Target, a nitrate reductase from Microvirga (possibly a single domain of it): MLQWWRERRSQAEERAILIAEIKPRIRTAFGLGETDTVAVNEIACPDPGCPDIETVILIMRPGQKTQAVKIALPLAKVSGSDLAQAAARSSSLTHAESNGALPNP

Starting binder, a 123-residue nanobody, numbered sequentially along the chain: QVQLQESGGGLVQAGSSLRLACAATGSSSTLNVMGWYRQAPGKQRGMVAIIWIDGATHYADSVKGRFTISRDNAKNTVYLQMNSLKPEDTATYYCHAMELVDVSRGVYEDEYWGQGTQVTVSS

This is the structural model for those sequences.
Amino acid sequence: MLQWWRERRSQAEERAILIAEIKPRIRTAFGLGETDTVAVNEIACPDPGCPDIETVILIMRPGQKTQAVKIALPLAKVSGSDLAQAAARSSSLTHAESNGALPNP
Amino acid sequence: QVQLQESGGGLVQAGSSLRLACAATGSSSTLNVMGWYRQAPGKQRGMVAIIWIDGATHYADSVKGRFTISRDNAKNTVYLQMNSLKPEDTATYYCHAMELVDVSRGVYEDEYWGQGTQVTVSS
């Protein structure tokens, strides 16, 4: 009885625990400050024939476009190396956008 | 080609409630994330609440316990129930949606914004 309840409860709670654990690691990897918001979830891969689950990280900085970062792994399998690589890739994309999006009226 | 249409804004007294709705139309397929942002005069646009397609939600600290986001996936519509409104909630509220597309062929996402609806809360 207790084991059955733990198993049912643990699916939702495991995801919440994983999200709570990964958020500080995301903040460190992306160099986020206290005013920045992180939201994390899993989504199904949208491609035909690709039923895999992917991790999506939303980074919401005040006054800026929402940054979406996708890791092609379920949340439970995301490592610190995966986060470091995602952060490095996002920094490269940010430089490209800055070079191409200069303000003029 | 997604278009977002907000409704439900207005002028109310502090302590009142309002419900915003935002319907998505167009040829777009799946809107993985929908949400509400707001911008008050002299402030930056900030997240109020988001809701994932699976129903998971996230709220700004300033609105937790007062605002509830929900969505109807069949209608591609997101709602924001705003209770116990305060003058500091006065802002233009913008509907937001994201299409999170295939990373196996490249990383891209499409982001859509509504035109905004004014919410004014008088003291």
């Amino acid at each position: 009885m207790l084991q059955w309840w733990r198993e049912r409860r643990s699916q939702a709670e495991e995801r919440a625990i994983l999200i709570a654990e990964i958020k500080p690691r995301i903040r460190t990897a992306f160099g986020l400050g206290e005013t920045d918001t992180v939201a994390v979830n899993e989504i199904a891969c949208p491609d035909p024939g690709c039923p895999d689950i992917e991790t999506v990280i939303l980074i919401m900085r005040p006054g800026q476009k929402t940054q979406a970062v996708k890791i092609a792994l379920p949340l439970a399998k995301v490592s610190g190396s995966d986060l470091a690589q995602a952060a490095a890739r996002s920094s490269s994309l940010t430089h490209a956008e800055s070079n191409g999006a200069l303000p003029n009226p | 080609q997604v278009q977002l249409q907000e409704s439900g804004g207005g002028l109310v007294q502090a302590g009142s409630s309002l419900r915003l709705a935002c319907a998505a139309t167009g040829s777009s397929s799946t809107l993985n994330v929908m949400g509400w942002y707001r911008q008050a005069p002299g402030k930056q646009r900030g997240m109020v609440a988001i809701i994932w397609i699976d129903g998971a939600t996230h709220y700004a600290d300033s609105v937790k316990g007062r605002f509830t986001i929900s969505r109807d996936n069949a209608k591609n519509t997101v709602y924001l129930q705003m209770n116990s409104l305060k003058p500091e909630d006065t802002a233009t509220y913008y509907c937001h949606a994201m299409e999170l597309v295939d990373v196996s062929r490249g990383v891209y996402e499409d982001e859509y914004w509504g035109q905004g609806t004014q919410v004014t809360v008088s003291s």

The site lay mainly on the target's strands, around Thr37 to Ala44, Glu54 to Met60 and Ala68 to Lys70. Neighbouring loops and a helical stretch bearing Arg15, Ile19 and Lys23 bordered it. At the start, the nanobody's CDR2 lay near target Asn41, its CDR3 near target Ala68, and part of its framework against the target loop around Gly63. All structures and effects described here are a structural model's predictions, plausible but never measured. Each mutant was built on and compared with the baseline, meaning the best design so far.

Entry for W52F; relative to the baseline, predicted binding deteriorated. Trp52 in CDR2 had rested on target Ala39, Val40, Asn41, Val56 and Leu58, whereas phenylalanine reached only Asn41 and Leu58. Binder Tyr37 picked up target Met60, but binder His58 and Glu111 lost their contacts with target Thr37 and Lys65. A single ring was probably too small to cover this largely nonpolar patch.

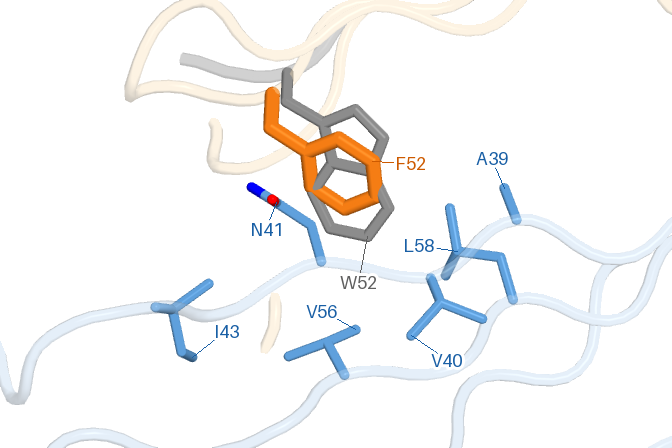
W52F beside target Ala39, Val40, Asn41, Val56 and Leu58, with the old side chain in gray, the new one in orange and target residues in blue. Each close-up shows one of several predicted models, with close polar atoms joined by dashes; the text counts only contacts that most of the models share.

Checked I50V/V103S in silico; it looked like a wash. Ile50 in CDR2 had only grazed target Ala39, Leu58 and Met60, and the shorter valine still grazed Ala39 and Met60. Val103 in CDR3 had no lasting partner, and serine merely brushed target Lys70. Neither side chain seemed to carry much of the interface, and the baseline stood.

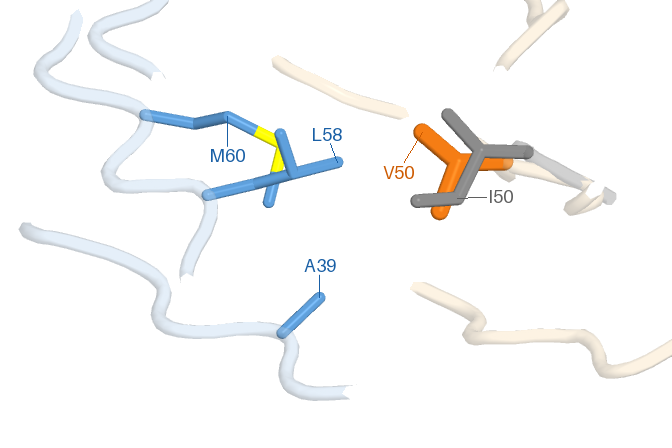
I50V with target Ala39, Leu58 and Met60.

When D54Y/E109D was introduced, binding was predicted to weaken sharply. Asp54 in CDR2 had formed a salt bridge with target Arg15 and a hydrogen bond with target Asn41, while Glu109 in CDR3 had leaned on target Ala68. The mutant could not be placed reliably on the target, so there were no new contacts to read. Losing the charge pair was a plausible cause, but this mutant could not separate the two mutations.

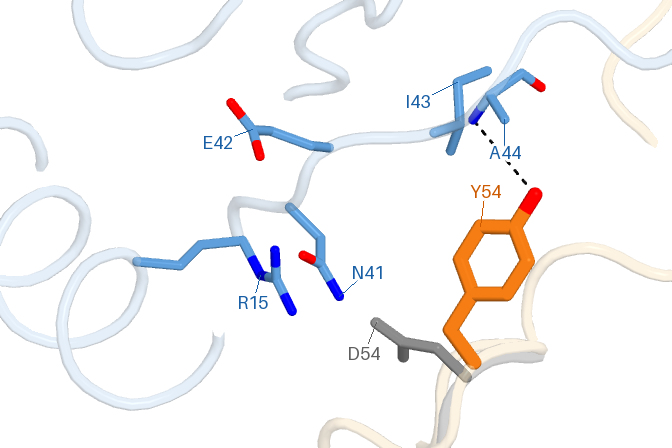
D54Y among target Arg15, Asn41, Glu42, Ile43 and Ala44.

Entry for D54Y alone; predicted binding fell far below the baseline, again without a trustworthy pose. This mutation was therefore enough to explain the preceding loss, leaving the effect of E109D unknown. Tyrosine is bulky and neutral, and presumably could not replace a compact carboxylate that served both target Arg15 and Asn41.

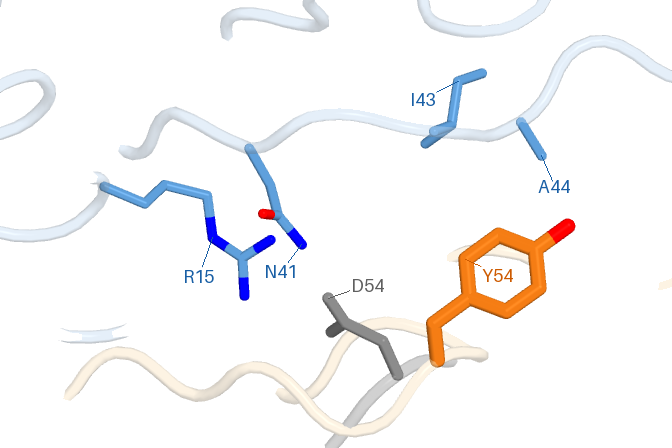
D54Y near target Arg15, Asn41, Ile43 and Ala44.

Checked E111H in silico; it looked about level with the baseline. Glu111 in CDR3 had lain against target Lys65 without forming a salt bridge. Histidine kept that contact, added one with target Thr66 and hydrogen-bonded to the Thr66 backbone. The extra contacts brought no net gain, but the result suggested that a negative charge was not required here. Glu111 stayed.

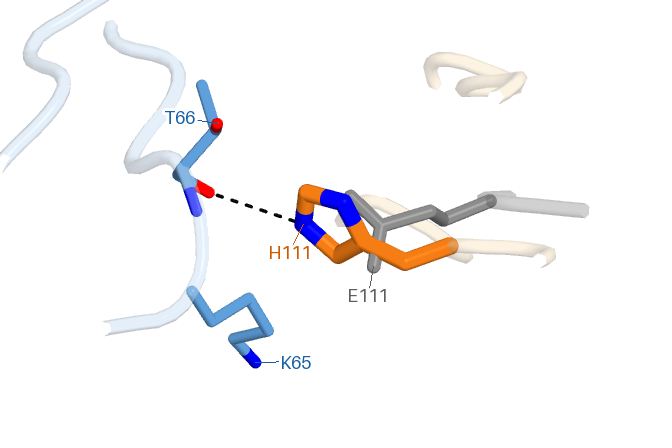
E111H next to target Lys65 and Thr66.

With I50P/V103I in the binder, binding was expected to be much weaker. The original residues had made little or no contact, yet the model found no convincing arrangement for the complex. Proline lacks a backbone NH and tends to disrupt strands, so it may have distorted the base of CDR2. That would fit the earlier tolerance of valine at position 50, although a contribution from V103I could not be excluded.

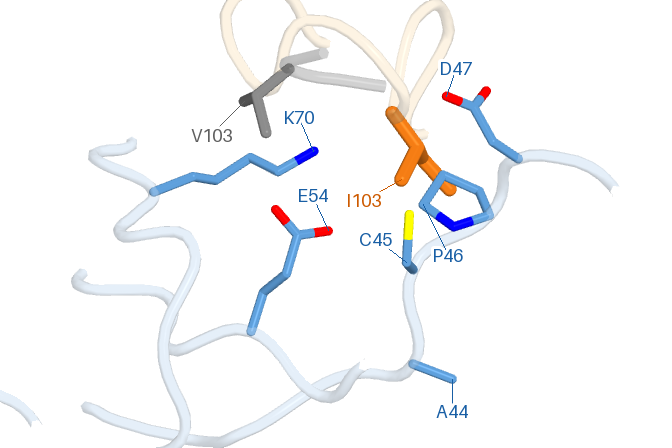
V103I, with the mutant laid onto the earlier design's pose, near target Cys45, Pro46, Asp47, Glu54 and Lys70.

Entry for W52T/D102N; computed binding deteriorated. Threonine at position 52 touched only target Ala39 and Met60, in place of the broad tryptophan footprint. In CDR3, Asp102 had sat close to the like-charged target Asp47. The neutral asparagine instead packed against target Ile43 and Cys45 and hydrogen-bonded to the Ile43 backbone and to target Glu54 and Lys70.

The pose also shifted, with binder His58, Leu100 and Val103 gaining contacts and binder Val33, Gln44 and Met47 each losing one. Given W52F, the missing tryptophan was the likelier culprit. Asn102 looked well accommodated, but it was never tested alone.

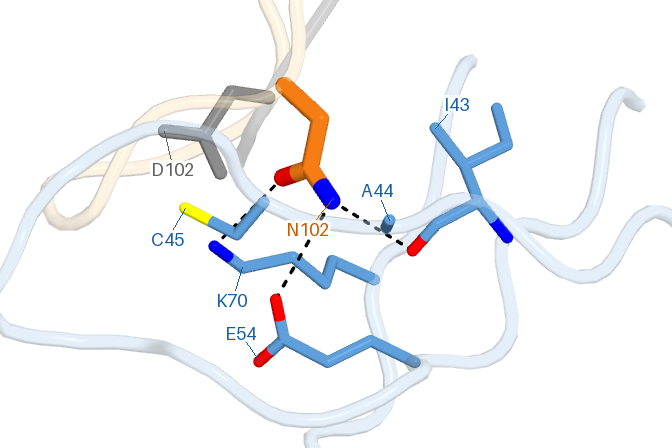
D102N, with the old binder laid onto the new pose, among target Ile43, Ala44, Cys45, Glu54 and Lys70.

Checked W52V in silico; it looked like a major downgrade, and no dependable pose emerged. Valine is hydrophobic, but far too short to span the target surface from Ala39 to Leu58 as the indole had. Together with the phenylalanine and threonine mutants, this implied that position 52 needed a large, flat side chain.

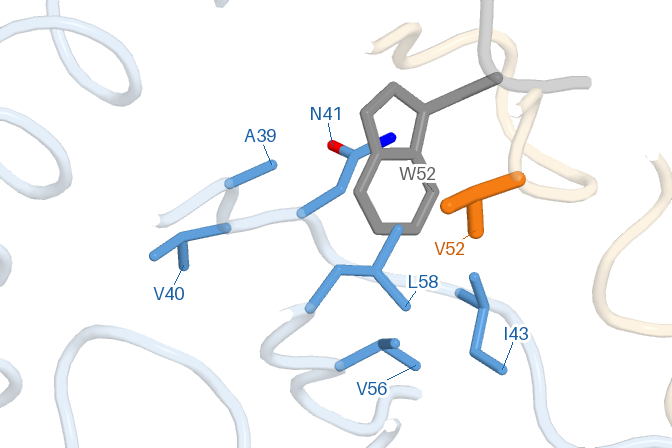
W52V facing target Ala39, Val40, Asn41, Val56 and Leu58.

When D54E was introduced, the model predicted weaker binding. Glutamate kept the charge and the hydrogen bond to target Asn41, but lost the salt bridge with target Arg15. Nearby, binder Trp52 came away from target Ala39 and Val40. One extra methylene apparently misplaced the carboxylate and disturbed the neighbouring packing, so length mattered as well as charge.

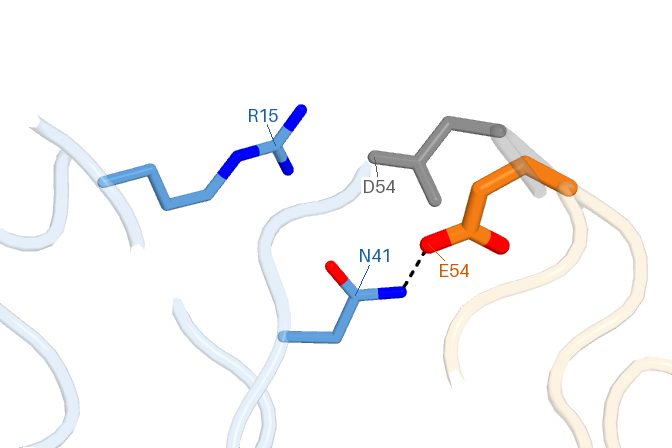
D54E with target Arg15 and Asn41.

Entry for D54P; relative to the baseline, predicted binding deteriorated severely. The mutant had no credible placement on the target. Proline could offer neither of the aspartate's polar interactions with target Arg15 and Asn41, and may also have strained the CDR2 turn. Both uncharged replacements at this position had thus fared worse than glutamate.

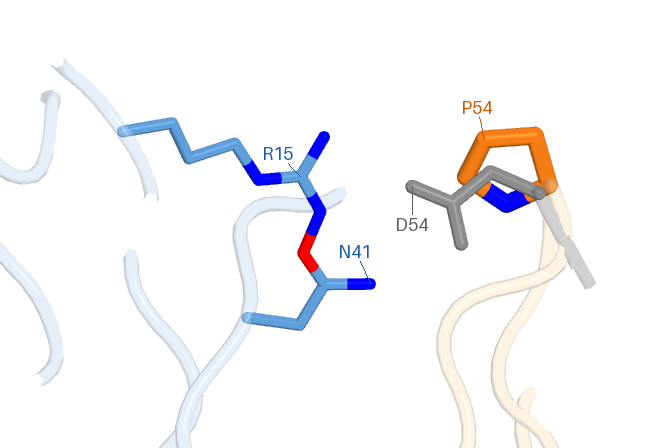
D54P, with the mutant laid onto the earlier design's pose, beside target Arg15 and Asn41.

Checked E111R in silico; it looked like a downgrade. Arginine still lay against target Lys65, as glutamate had, but now brought two positive charges together. Repulsion was a reasonable explanation, and agreed with the tolerance of the mostly neutral histidine.

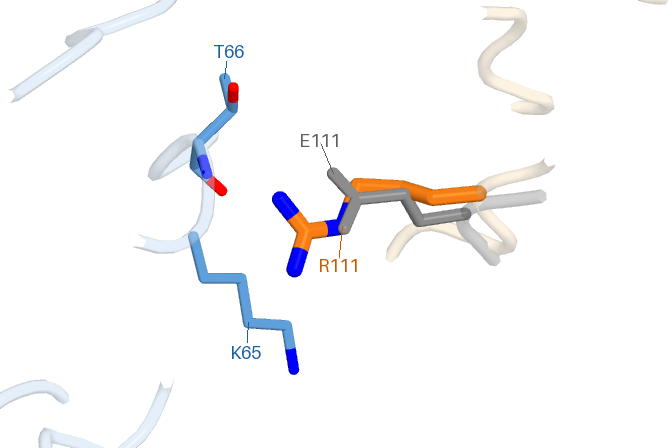
E111R next to target Lys65 and Thr66.

With V33G introduced, binding was expected to weaken. Val33 in CDR1 had touched target Leu58, whereas glycine made no stable contact and the nanobody adopted a different pose. Removing the side chain may have cost nonpolar packing, loosened support for the adjacent loops, or both.

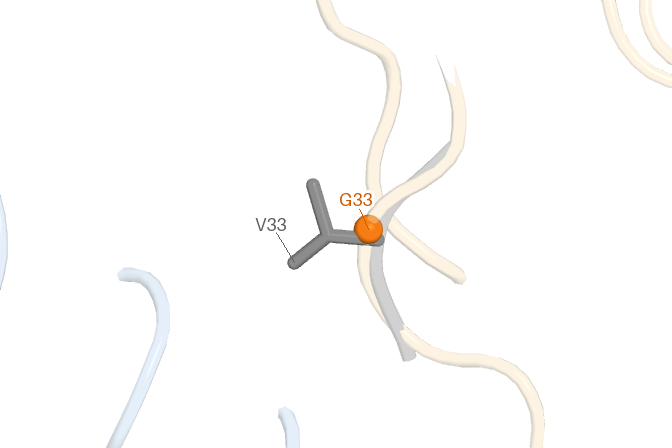
V33G, with the old binder laid onto the new pose and no target residue close enough to be drawn.

Entry for V101Y/E109L; predicted binding improved, and this mutant became the baseline. Neither valine nor tyrosine at position 101 held a steady contact with the target. Glu109 had touched only target Ala68, while leucine packed against both Thr66 and Ala68, whose methyl groups plausibly suited a nonpolar partner better than a carboxylate.

Elsewhere in CDR3, Asp102 met target Ile43, Val107 met target Ala68, and Val103 formed a backbone hydrogen bond with target Lys70. Binder Val33 and Glu111 let go of target Leu58 and Lys65. Leucine supplied the visible new contact, but tyrosine might have helped shape the loop, so the gain could only be assigned to the pair.

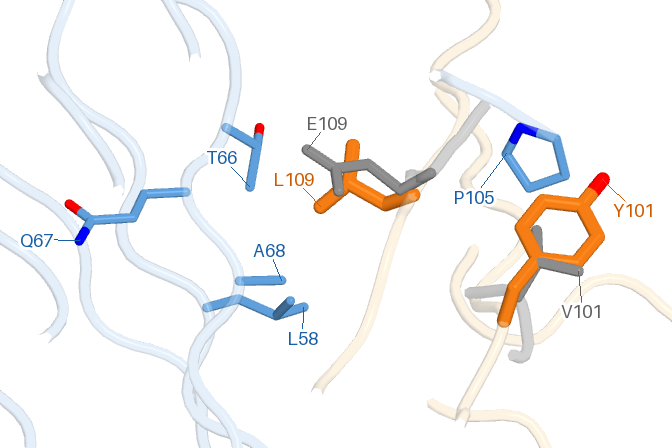
E109L and V101Y, with the old binder laid onto the new pose, near target Leu58, Thr66, Gln67, Ala68 and Pro105.

Checked S104G in silico; it appeared to make little difference. Ser104 in CDR3 had only skimmed target Asp47 and Lys70. Glycine made a backbone hydrogen bond to Lys70, while binder Val103 lost its own. One bond had apparently been traded for another, and the mutation was not kept.

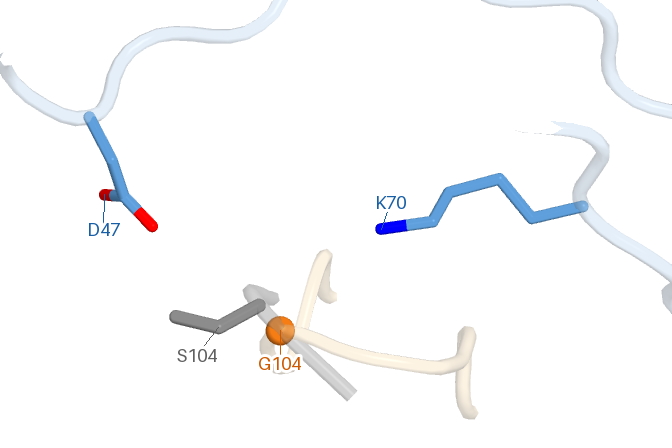
S104G with target Asp47 and Lys70.

When D54Y/L109F was introduced, binding was predicted to weaken drastically. The mutations replaced the aspartate paired with target Arg15 and Asn41 and the leucine resting on target Thr66 and Ala68, and the complex could not be modelled with confidence. D54Y alone had done the same on the earlier baseline, so little could be learned about phenylalanine at position 109.

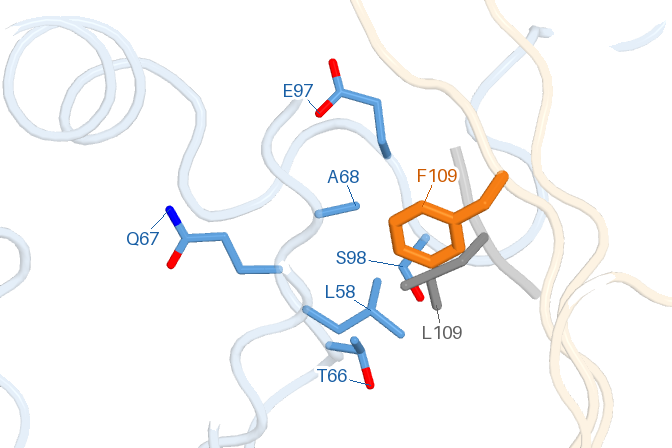
L109F among target Leu58, Thr66, Gln67, Ala68 and Glu97.

Entry for A56I; relative to the baseline, computed binding improved, and the mutation was kept. Ala56 in CDR2 had barely reached target Asn41. Isoleucine packed against Asn41 and extended to Arg15 and Ile19 on the target's helix. It probably filled spare room between strand and helix, adding nonpolar contact right beside the salt bridge made by binder Asp54.

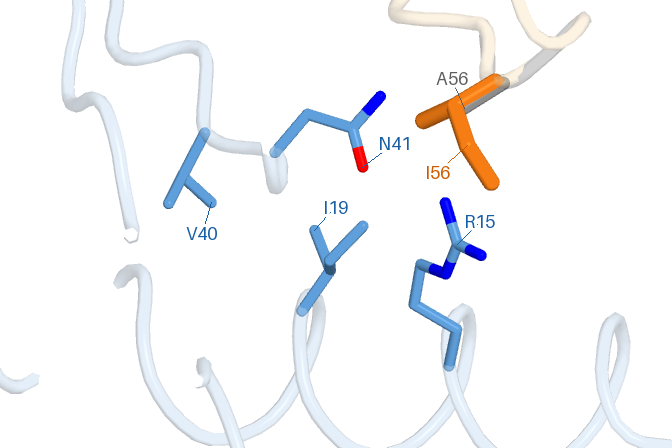
A56I with target Arg15, Ile19, Val40 and Asn41.

The best design overall carried A56I/V101Y/E109L: QVQLQESGGGLVQAGSSLRLACAATGSSSTLNVMGWYRQAPGKQRGMVAIIWIDGITHYADSVKGRFTISRDNAKNTVYLQMNSLKPEDTATYYCHAMELYDVSRGVYLDEYWGQGTQVTVSS

Its predicted binding was far better than that of the starting nanobody, although confidence in the modelled interface was only moderate. Binder Trp52 and Asp54 retained their original contacts, and binder His58 hydrogen-bonded to target Lys23. In CDR3, Asp102 formed a salt bridge with target Lys70 while sitting near the like-charged target Glu54. Binder Val107 lay along target Ala68 to Lys70, and binder Glu111 hydrogen-bonded to target Thr66.

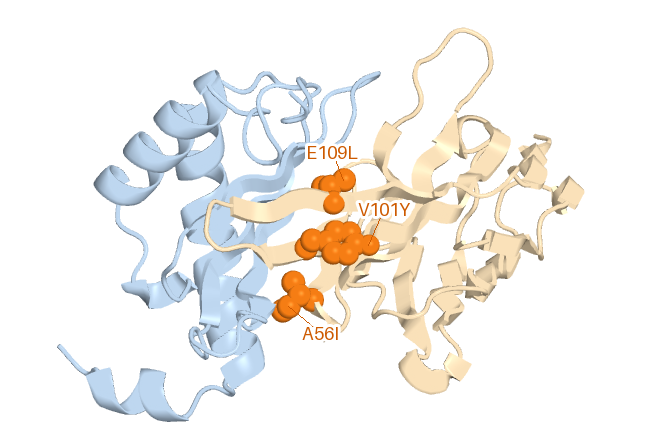
The whole final complex, with the target in pale blue, the binder in pale orange and the side chains that differ from the start as orange spheres.

For this target, the predictions favored an interface carried by three CDR2 positions. These were a broad tryptophan at 52 over target Ala39, Val40, Asn41, Val56 and Leu58, a short aspartate at 54 for target Arg15 and Asn41, and a larger aliphatic residue at 56 reaching target Ile19. In CDR3, they favored leucine at 109 against target Thr66 and Ala68, though only in combination with Tyr101. Conservative changes at binder positions 50, 103 and 104, and histidine at 111, were tolerated without predicted benefit. The predictions argued against shrinking Trp52, lengthening or neutralizing Asp54, reducing Val33 to glycine, placing a positive charge opposite target Lys65 and, less certainly, putting proline at position 50.